Target, an archaeal PqqD family peptide modification chaperone: MLFRTGIYFQRPRALGEEHHGGDRVGVLFMVFRKKKAEPSISPERFAKSVPVVNPILKFEEDSNGLITIVVPLSKSSWLGKVVDTPESKKVKLDEIGSKVWKRFDGKTDISAITEWMKKEFMITQREAEISLSLFIRKLMEKRFIALLVPPPKPGTQEALSEIDRLKRELKELEKAYRKKKIDDETYRTLTDRYNRVIADLQKGEPVAEGSRY

Starting antibody Fv: VH: DVQLQESGPSLVKPSQTLSLTCSVTGDSITSDSWSWIRKFPGNRLEYMGYVDYDGEIIYNPSLKSRISITRDTSKNQYYLDLNSVTTEDTATYYCANGFDGYWGQGTLVTVSA VL: DIVLTQSPATLSVTPGNSVSLSCRASQSVLSLLHWYQQKSHESPRLLIKYADQLASGIPSRFSGSGSGTDFTLSINSVETEDFGMYFCQQLGFRSFTFGGGTKLEIK

The predicted pose of the binder on its target:
Amino acid sequence: MLFRTGIYFQRPRALGEEHHGGDRVGVLFMVFRKKKAEPSISPERFAKSVPVVNPILKFEEDSNGLITIVVPLSKSSWLGKVVDTPESKKVKLDEIGSKVWKRFDGKTDISAITEWMKKEFMITQREAEISLSLFIRKLMEKRFIALLVPPPKPGTQEALSEIDRLKRELKELEKAYRKKKIDDETYRTLTDRYNRVIADLQKGEPVAEGSRY
Amino acid sequence: DVQLQESGPSLVKPSQTLSLTCSVTGDSITSDSWSWIRKFPGNRLEYMGYVDYDGEIIYNPSLKSRISITRDTSKNQYYLDLNSVTTEDTATYYCANGFDGYWGQGTLVTVSA
Amino acid sequence: DIVLTQSPATLSVTPGNSVSLSCRASQSVLSLLHWYQQKSHESPRLLIKYADQLASGIPSRFSGSGSGTDFTLSINSVETEDFGMYFCQQLGFRSFTFGGGTKLEIK
């Protein structure tokens, strides 16, 4: 997960948060934990986002092309043995969901997947857009995928709002540091990353609004 | 705040063409999809067709030989023409956006001699 | 053509009890399914969009669930104002269709 590209998993705290990159995951988890309200992604940024499958998942494909998602379950060593707890949870996708799941290659954006769905399923543009967004939302709620979101264009209102959000998060980061909830190295690393993202959002071709930040 | 308003005749004679207009305010008809739906006496609902925001038009196959849906982006209106009507076409006609479930108030069209 | 089969055709209930209404599609419609309430002489009122999203202004006693082919509308603690017709609508595959409806009536 790359901070400067807008990649994030929303609230992946319960599953594998410390297994897959403590610095990157720790930063995002701390920031997202304090608020219930999540920022929305503009339709343009959503269309250019790339779905990424959660790397802890495995999947099986049957002879008909149907996908079963295999979610590893955490076991306590003593409890798992005593109560015969299953090692994994399986979620089966239907025919359409299975075909769409195979398009999540970590390289193809939502707009390209939408265009493929129009041809594959003989549906309209709007139908493909809505259907894919609903499927993606459900998969994100289950932590099965995340979106690799492109940054907003510098100088836009969306970029200004993101800068304001990041500045508020920097203030919360400083409060957590003063309360000794994070160490010196983590604080410096996160502060540097946030300031770099803010600087990147302030540069590039200016738009009439917000050009003097 | 999208609003849809149907307009057209309330009485049409058999064999004539039923023509209705939907006026859309609060959004451009080129940024969403728009449909025609009718409710028969006895409360059966029938989807008639829609126009997508890129101009693609889809008809209910049962009506395809008699139906035409068109739009005028400069007036922000879209239209229904249903040819060769019979008394079986008596219904309340609604315009609606295609996917978000907002409907106009409906207009009752009676087909009678 | 995608057929939506609603069951039961009529459901009699005493106010205060809870009910579930079924809509089954002849093929998968993913989650592209709306639920409507219709009372006599009124426009259909959107209750649930996209299988499980409560529409604006709709009381929380209404809920939707399901995906693919099997969908359910649930009404917790039915009120006297809830009696009327209920329709499902599928929104996909270039062929938008409605179910035949379920009449909810006082027992």

The site is mostly helical, taking in Ile96, Arg126, Glu127, Ile130, Ser131, Leu134 and Lys138, with loops supplying Asp94 and Met122 to Thr124. Antibody residues are marked HC (heavy chain) or LC (light chain) and numbered sequentially along each chain; unmarked residues are the target's.

All structures and outcomes here are computed, and none is confirmed by experiment. Each variant is built on and compared with the template, the best design so far.

## Variant 1

HC Asp32 forms a salt bridge with Arg126, LC Tyr50 lies against Ile130 and Leu134, and LC Arg94 rests on Met122 and Ile123 with a backbone hydrogen bond to Glu127. What follows from combining HC p.Asp32Trp, LC p.Tyr50Gly and LC p.Arg94Lys?

Predicted affinity decreases sharply, and no reliable pose emerges. Losing the charge pair or the aromatic ring could explain this, but the mutations cannot be judged separately.

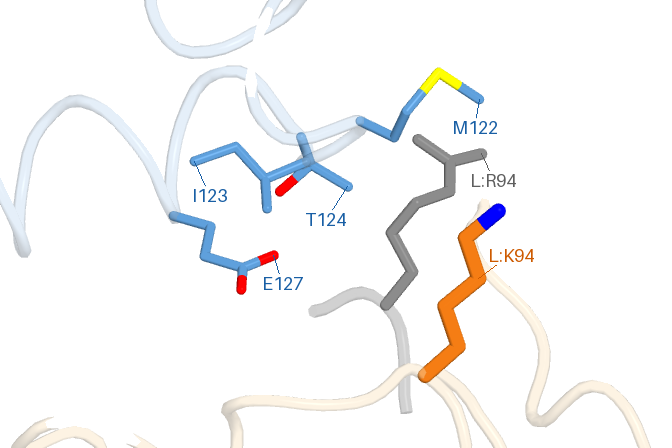
LC p.Arg94Lys is overlaid on the template pose near Met122, Ile123 and Glu127, with the old side chain gray, the new one orange and target residues blue. Throughout, dashed lines are the polar contacts of just the one model drawn; the discussion ignores those that don't recur across predictions.

## Variant 2

HC Phe99, in CDR-H3, nestles against Arg126, Glu127 and Ile130. What does HC p.Phe99Asp do?

It is predicted to weaken binding greatly, leaving the pose uncertain. A charged side chain probably cannot replace the ring's broad nonpolar contact.

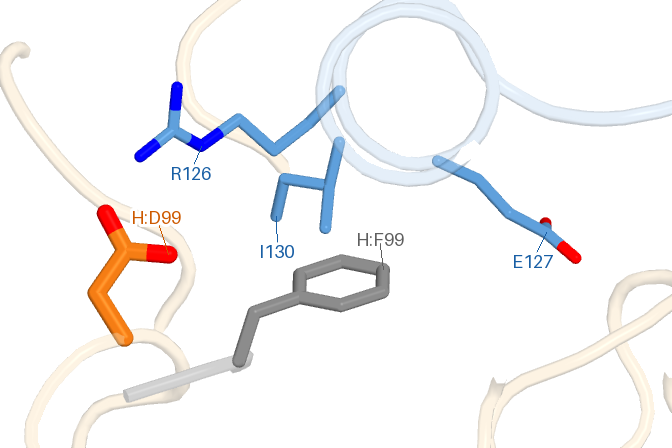
HC p.Phe99Asp is overlaid on the template pose beside Arg126, Glu127 and Ile130.

## Variant 3

HC Ile58 touches Thr124, while in CDR-L1, LC Leu30 meets Ile96 and LC Leu32 meets Ile130 and Ser131. How do HC p.Ile58Val, LC p.Leu30Gln and LC p.Leu32Met fare together?

This variant is predicted to bind far better and becomes the template. HC Val58 only grazes Thr124, and both new LC residues keep their predecessors' partners. HC Asp52 gains a hydrogen bond to the Arg126 backbone and HC Tyr53 settles against Glu129, while LC Phe93 leaves Ile123. Flexible side chains may fit more comfortably here, but the contacts do not clearly explain so large a gain.

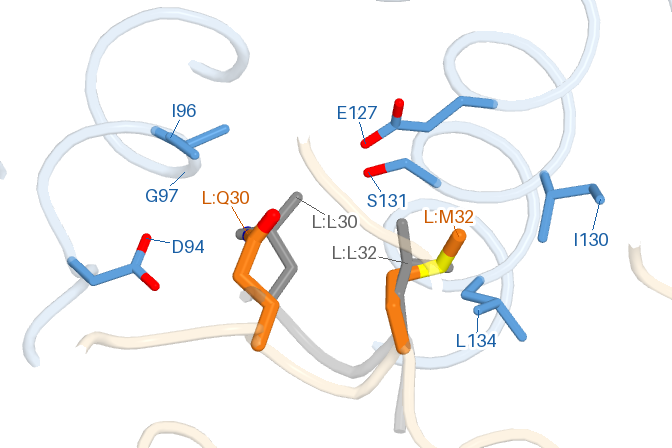
LC p.Leu32Met and LC p.Leu30Gln are shown with Asp94, Ile96, Ile130 and Ser131.

## Variant 4

LC Gly92, in CDR-L3, merely brushes Glu127. What comes of adding a side chain with LC p.Gly92Met?

Predicted affinity increases, and the mutation is carried forward. The methionine reaches Ile123 and Ser131, probably filling space that glycine leaves empty. Hydrogen bonds also appear from HC Tyr50 to Glu127, and from LC Ser28 and LC Gln30 to Asp94.

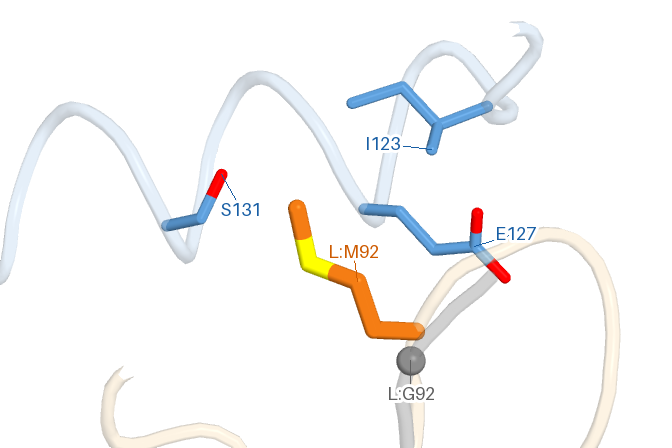
LC p.Gly92Met is shown with Ile123, Glu127 and Ser131.

## Variant 5

HC Asp52, in CDR-H2, now makes only light contact with Thr124, Gln125 and Arg126. How does HC p.Asp52Trp compare?

Predicted affinity is about the same, so the template stays. The tryptophan lies against Thr124, but HC Tyr50 and HC Tyr53 lose their hydrogen bonds to Glu127 and Glu129, and LC Phe93 leaves Ile96. Gain and losses may cancel.

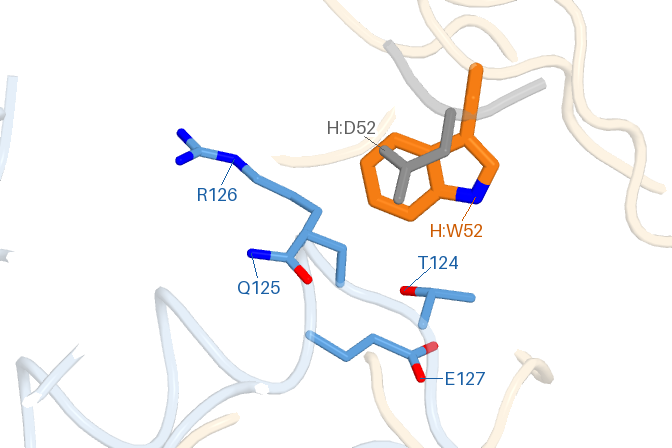
HC p.Asp52Trp is shown with Thr124, Gln125, Arg126 and Glu127.

## Variant 6

HC Tyr50 rests on Thr124 and hydrogen-bonds to Glu127, HC Asp54 skims Gln125, and LC Tyr50 covers Ile130 and Leu134. What is the effect of HC p.Tyr50Phe, HC p.Asp54Ile and LC p.Tyr50Lys?

The set is predicted to destabilize the complex severely, and no dependable pose is found. Removing the hydroxyl that bonds to Glu127 may contribute, as may putting a charge beside nonpolar Ile130 and Leu134.

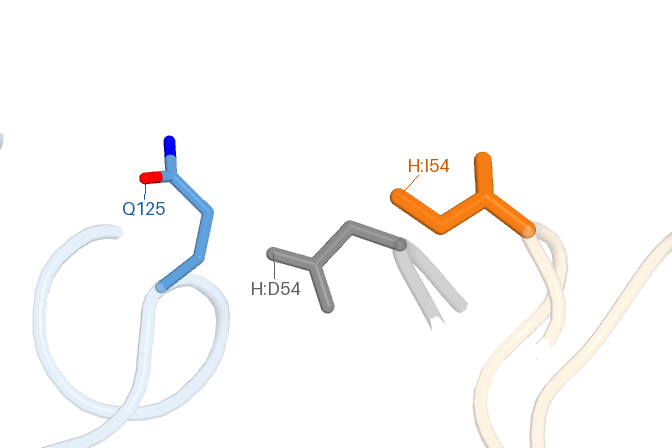
HC p.Asp54Ile is overlaid on the template pose next to Gln125.

## Variant 7

The two tyrosines have those same partners, and LC Ser95 lightly touches Glu127. What happens with HC p.Tyr50Lys, LC p.Tyr50Arg and LC p.Ser95Pro?

The variant is far inferior by the score, with its placement unresolved. Again the ring over Ile130 and Leu134 is gone, and proline might distort CDR-L3, but no single cause is isolated.

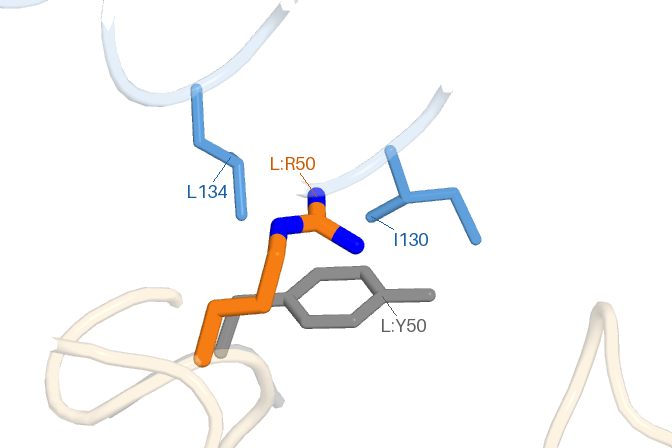
LC p.Tyr50Arg is overlaid on the template pose by Ile130 and Leu134.

## Variant 8

HC Tyr50 contacts Thr124 and Glu127, whereas LC Phe96 has no consistent partner on the target. What does pairing HC p.Tyr50Lys with LC p.Phe96His do?

The pair is predicted to strengthen binding, and both mutations enter the template. HC Lys50 hydrogen-bonds to Thr124 and forms a salt bridge with Glu127, which also gains a hydrogen bond from LC His96. LC Met92 shifts from Ile123 to Ile96, LC Phe93 leaves Ile96, and HC Tyr53 loses its bond to Glu129.

Meeting the carboxylate of Glu127 with a positive charge and a polar partner probably outweighs those losses, though neither mutation is tested alone. The result also suggests that variant 7's drop involves its LC mutations.

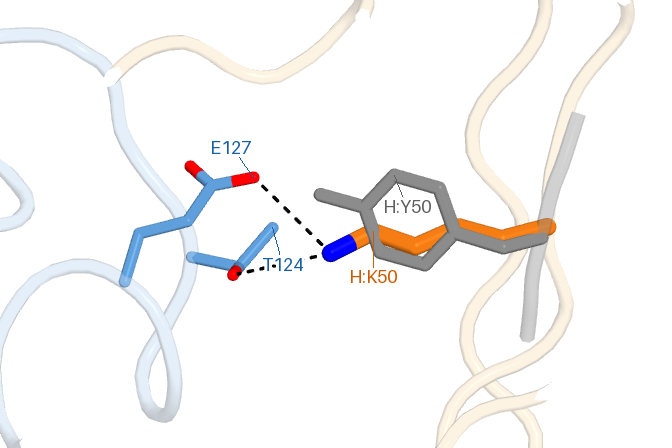
HC p.Tyr50Lys is shown with Thr124 and Glu127.

## Variant 9

LC Ser28 hydrogen-bonds to Asp94 and LC His96 to Glu127, while LC Tyr50 sits over Ile130 and Leu134. How does the design respond to LC p.Ser28Gly, LC p.Tyr50Ile and LC p.His96Pro?

Predicted affinity decreases steeply, and the new contacts cannot be trusted. Glycine and proline cannot make those side-chain hydrogen bonds, and isoleucine, although nonpolar, may be a poor substitute for a flat ring.

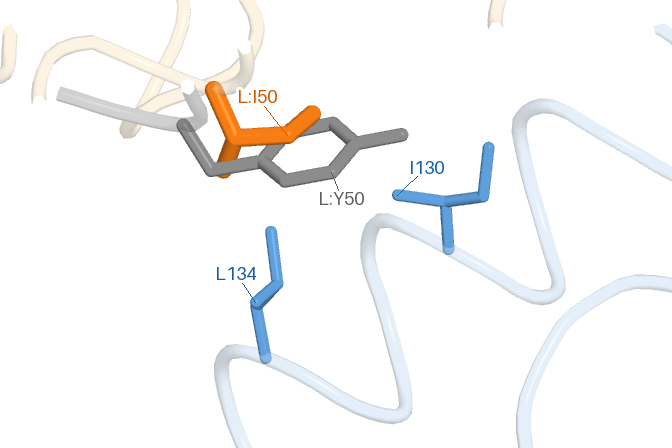
LC p.Tyr50Ile is shown with Ile130 and Leu134.

## Variant 10

LC Met92 lies against Ile96 and Ser131. What difference does LC p.Met92Leu make?

Predicted binding is essentially unchanged, and methionine is kept. Leucine makes only glancing contact with Ile96, Ile123, Glu127 and Ser131. Nonpolar bulk here seems to matter more than exact shape.

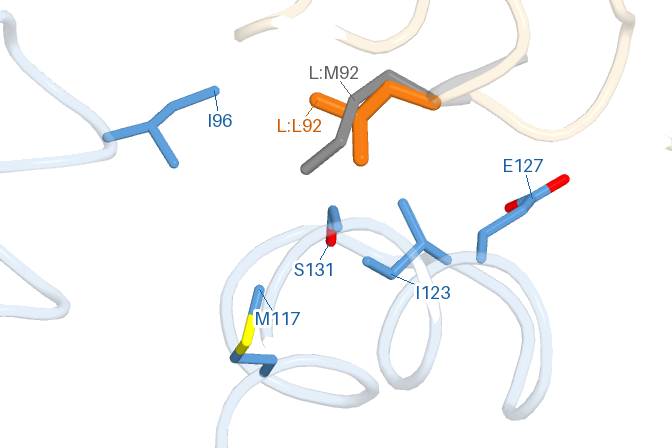
LC p.Met92Leu is shown among Ile96, Ile123, Glu127 and Ser131.

## Variant 11

HC Lys50 bonds to Thr124 and Glu127, LC Phe93 leans on Ile123, and LC Arg94 runs along Met122 to Thr124. What results from HC p.Lys50Thr, LC p.Phe93Leu and LC p.Arg94Trp?

The variant is predicted to bind far worse and has no well-defined pose. Threonine cannot keep the salt bridge, and both LC mutations reshape the surface facing the target loop, so any of them could be responsible.

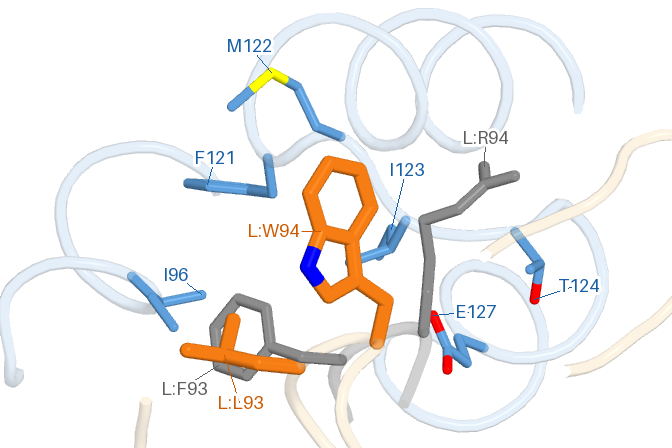
LC p.Arg94Trp and LC p.Phe93Leu are overlaid on the template pose near Met122, Ile123 and Thr124.

## Variant 12

LC Ser31 hydrogen-bonds to Lys138, and LC Arg94 lines Met122 to Thr124. Where do LC p.Ser31Lys and LC p.Arg94Trp leave the design?

They are predicted to weaken binding. LC Lys31 finds no lasting contact, perhaps because Lys138 repels it, and LC Trp94 only skims Met122, Thr124 and Glu127. A salt bridge from HC Asp32 to Arg126 and hydrogen bonds from HC Asp52 to Thr124 and HC Tyr53 to Glu129 appear, but apparently do not compensate.

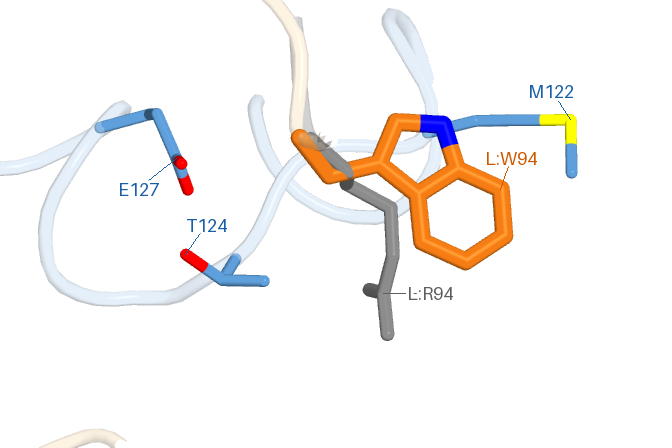
LC p.Arg94Trp is shown with Met122, Thr124 and Glu127, the template overlaid on the variant's pose.

## Variant 13

HC Phe99 sits against Arg126, Glu127 and Ile130, and LC Gln30 touches Ile96 while hydrogen-bonding to Asp94. What do HC p.Phe99Lys and LC p.Gln30Lys bring?

The pair is predicted to destabilize the complex greatly, and no credible pose results. Although each lysine is introduced near an acidic residue, losing HC Phe99 is a likely cause, given variant 2. The share due to LC Lys30 is unknown.

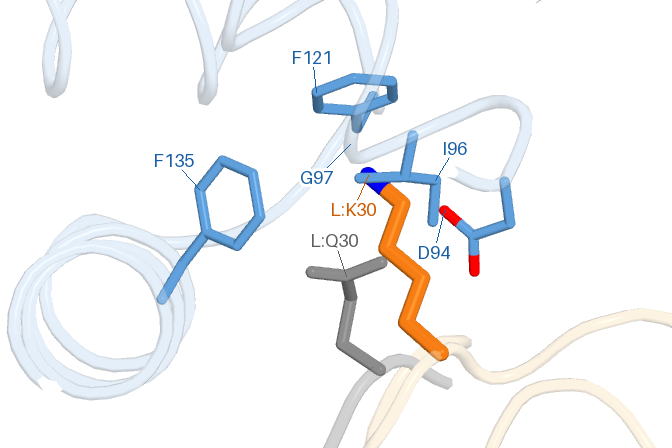
LC p.Gln30Lys is overlaid on the template pose near Asp94 and Ile96.

## Variant 14

HC Tyr53 rests against Arg126, and LC Gln53 just reaches Leu134 and Arg137. What is the outcome of HC p.Tyr53Phe with LC p.Gln53Ser?

The variant is level with the template by the score and is not adopted. HC Phe53 contacts Gln125 and Arg126, while LC Ser53 has no regular partner. Both the tyrosine hydroxyl and the glutamine's faint contacts seem dispensable.

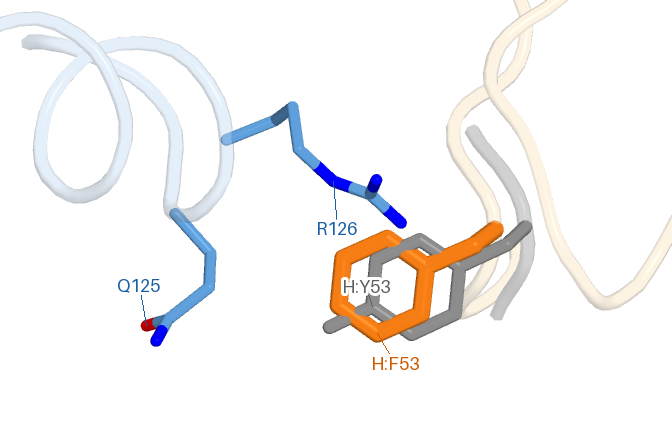
HC p.Tyr53Phe is shown with Gln125 and Arg126.

## The resulting design

The best design is variant 8, which carries HC p.Tyr50Lys and p.Ile58Val with LC p.Leu30Gln, p.Leu32Met, p.Gly92Met and p.Phe96His. It is predicted to bind far better than the starting antibody, and its interface is modelled with confidence.

Its sequence: VH: DVQLQESGPSLVKPSQTLSLTCSVTGDSITSDSWSWIRKFPGNRLEYMGKVDYDGEIVYNPSLKSRISITRDTSKNQYYLDLNSVTTEDTATYYCANGFDGYWGQGTLVTVSA VL: DIVLTQSPATLSVTPGNSVSLSCRASQSVQSMLHWYQQKSHESPRLLIKYADQLASGIPSRFSGSGSGTDFTLSINSVETEDFGMYFCQQLMFRSHTFGGGTKLEIK

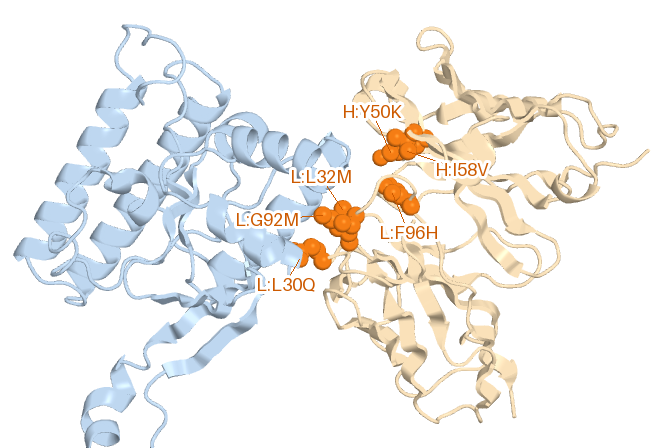
The whole final complex is shown with the target pale blue, the antibody pale orange and side chains that differ from the start as orange spheres.

## What this target wants

The predictions favor covering the helix around Ile130 with the aromatic rings of HC Phe99 and LC Tyr50, alongside LC Met32. Every replacement of either ring accompanies a large predicted loss, although only HC Phe99 is changed alone. A nonpolar side chain at LC 92, methionine or leucine, suits the space near Ile96 and Ser131, while LC Phe93 and LC Arg94 line the Met122 to Thr124 loop.

The target's charges call for matching polar partners: HC Lys50 and LC His96 for Glu127, LC Ser28 and LC Gln30 for Asp94, and LC Ser31 for Lys138. HC 52, HC 53 and LC 53 appear to tolerate the changes tried.

The predictions argue against a charged residue at HC 99 and, less firmly because the mutations come in groups, against removing the ring at LC 50, placing lysine opposite Lys138, replacing LC Arg94 or putting proline at LC 95 or LC 96.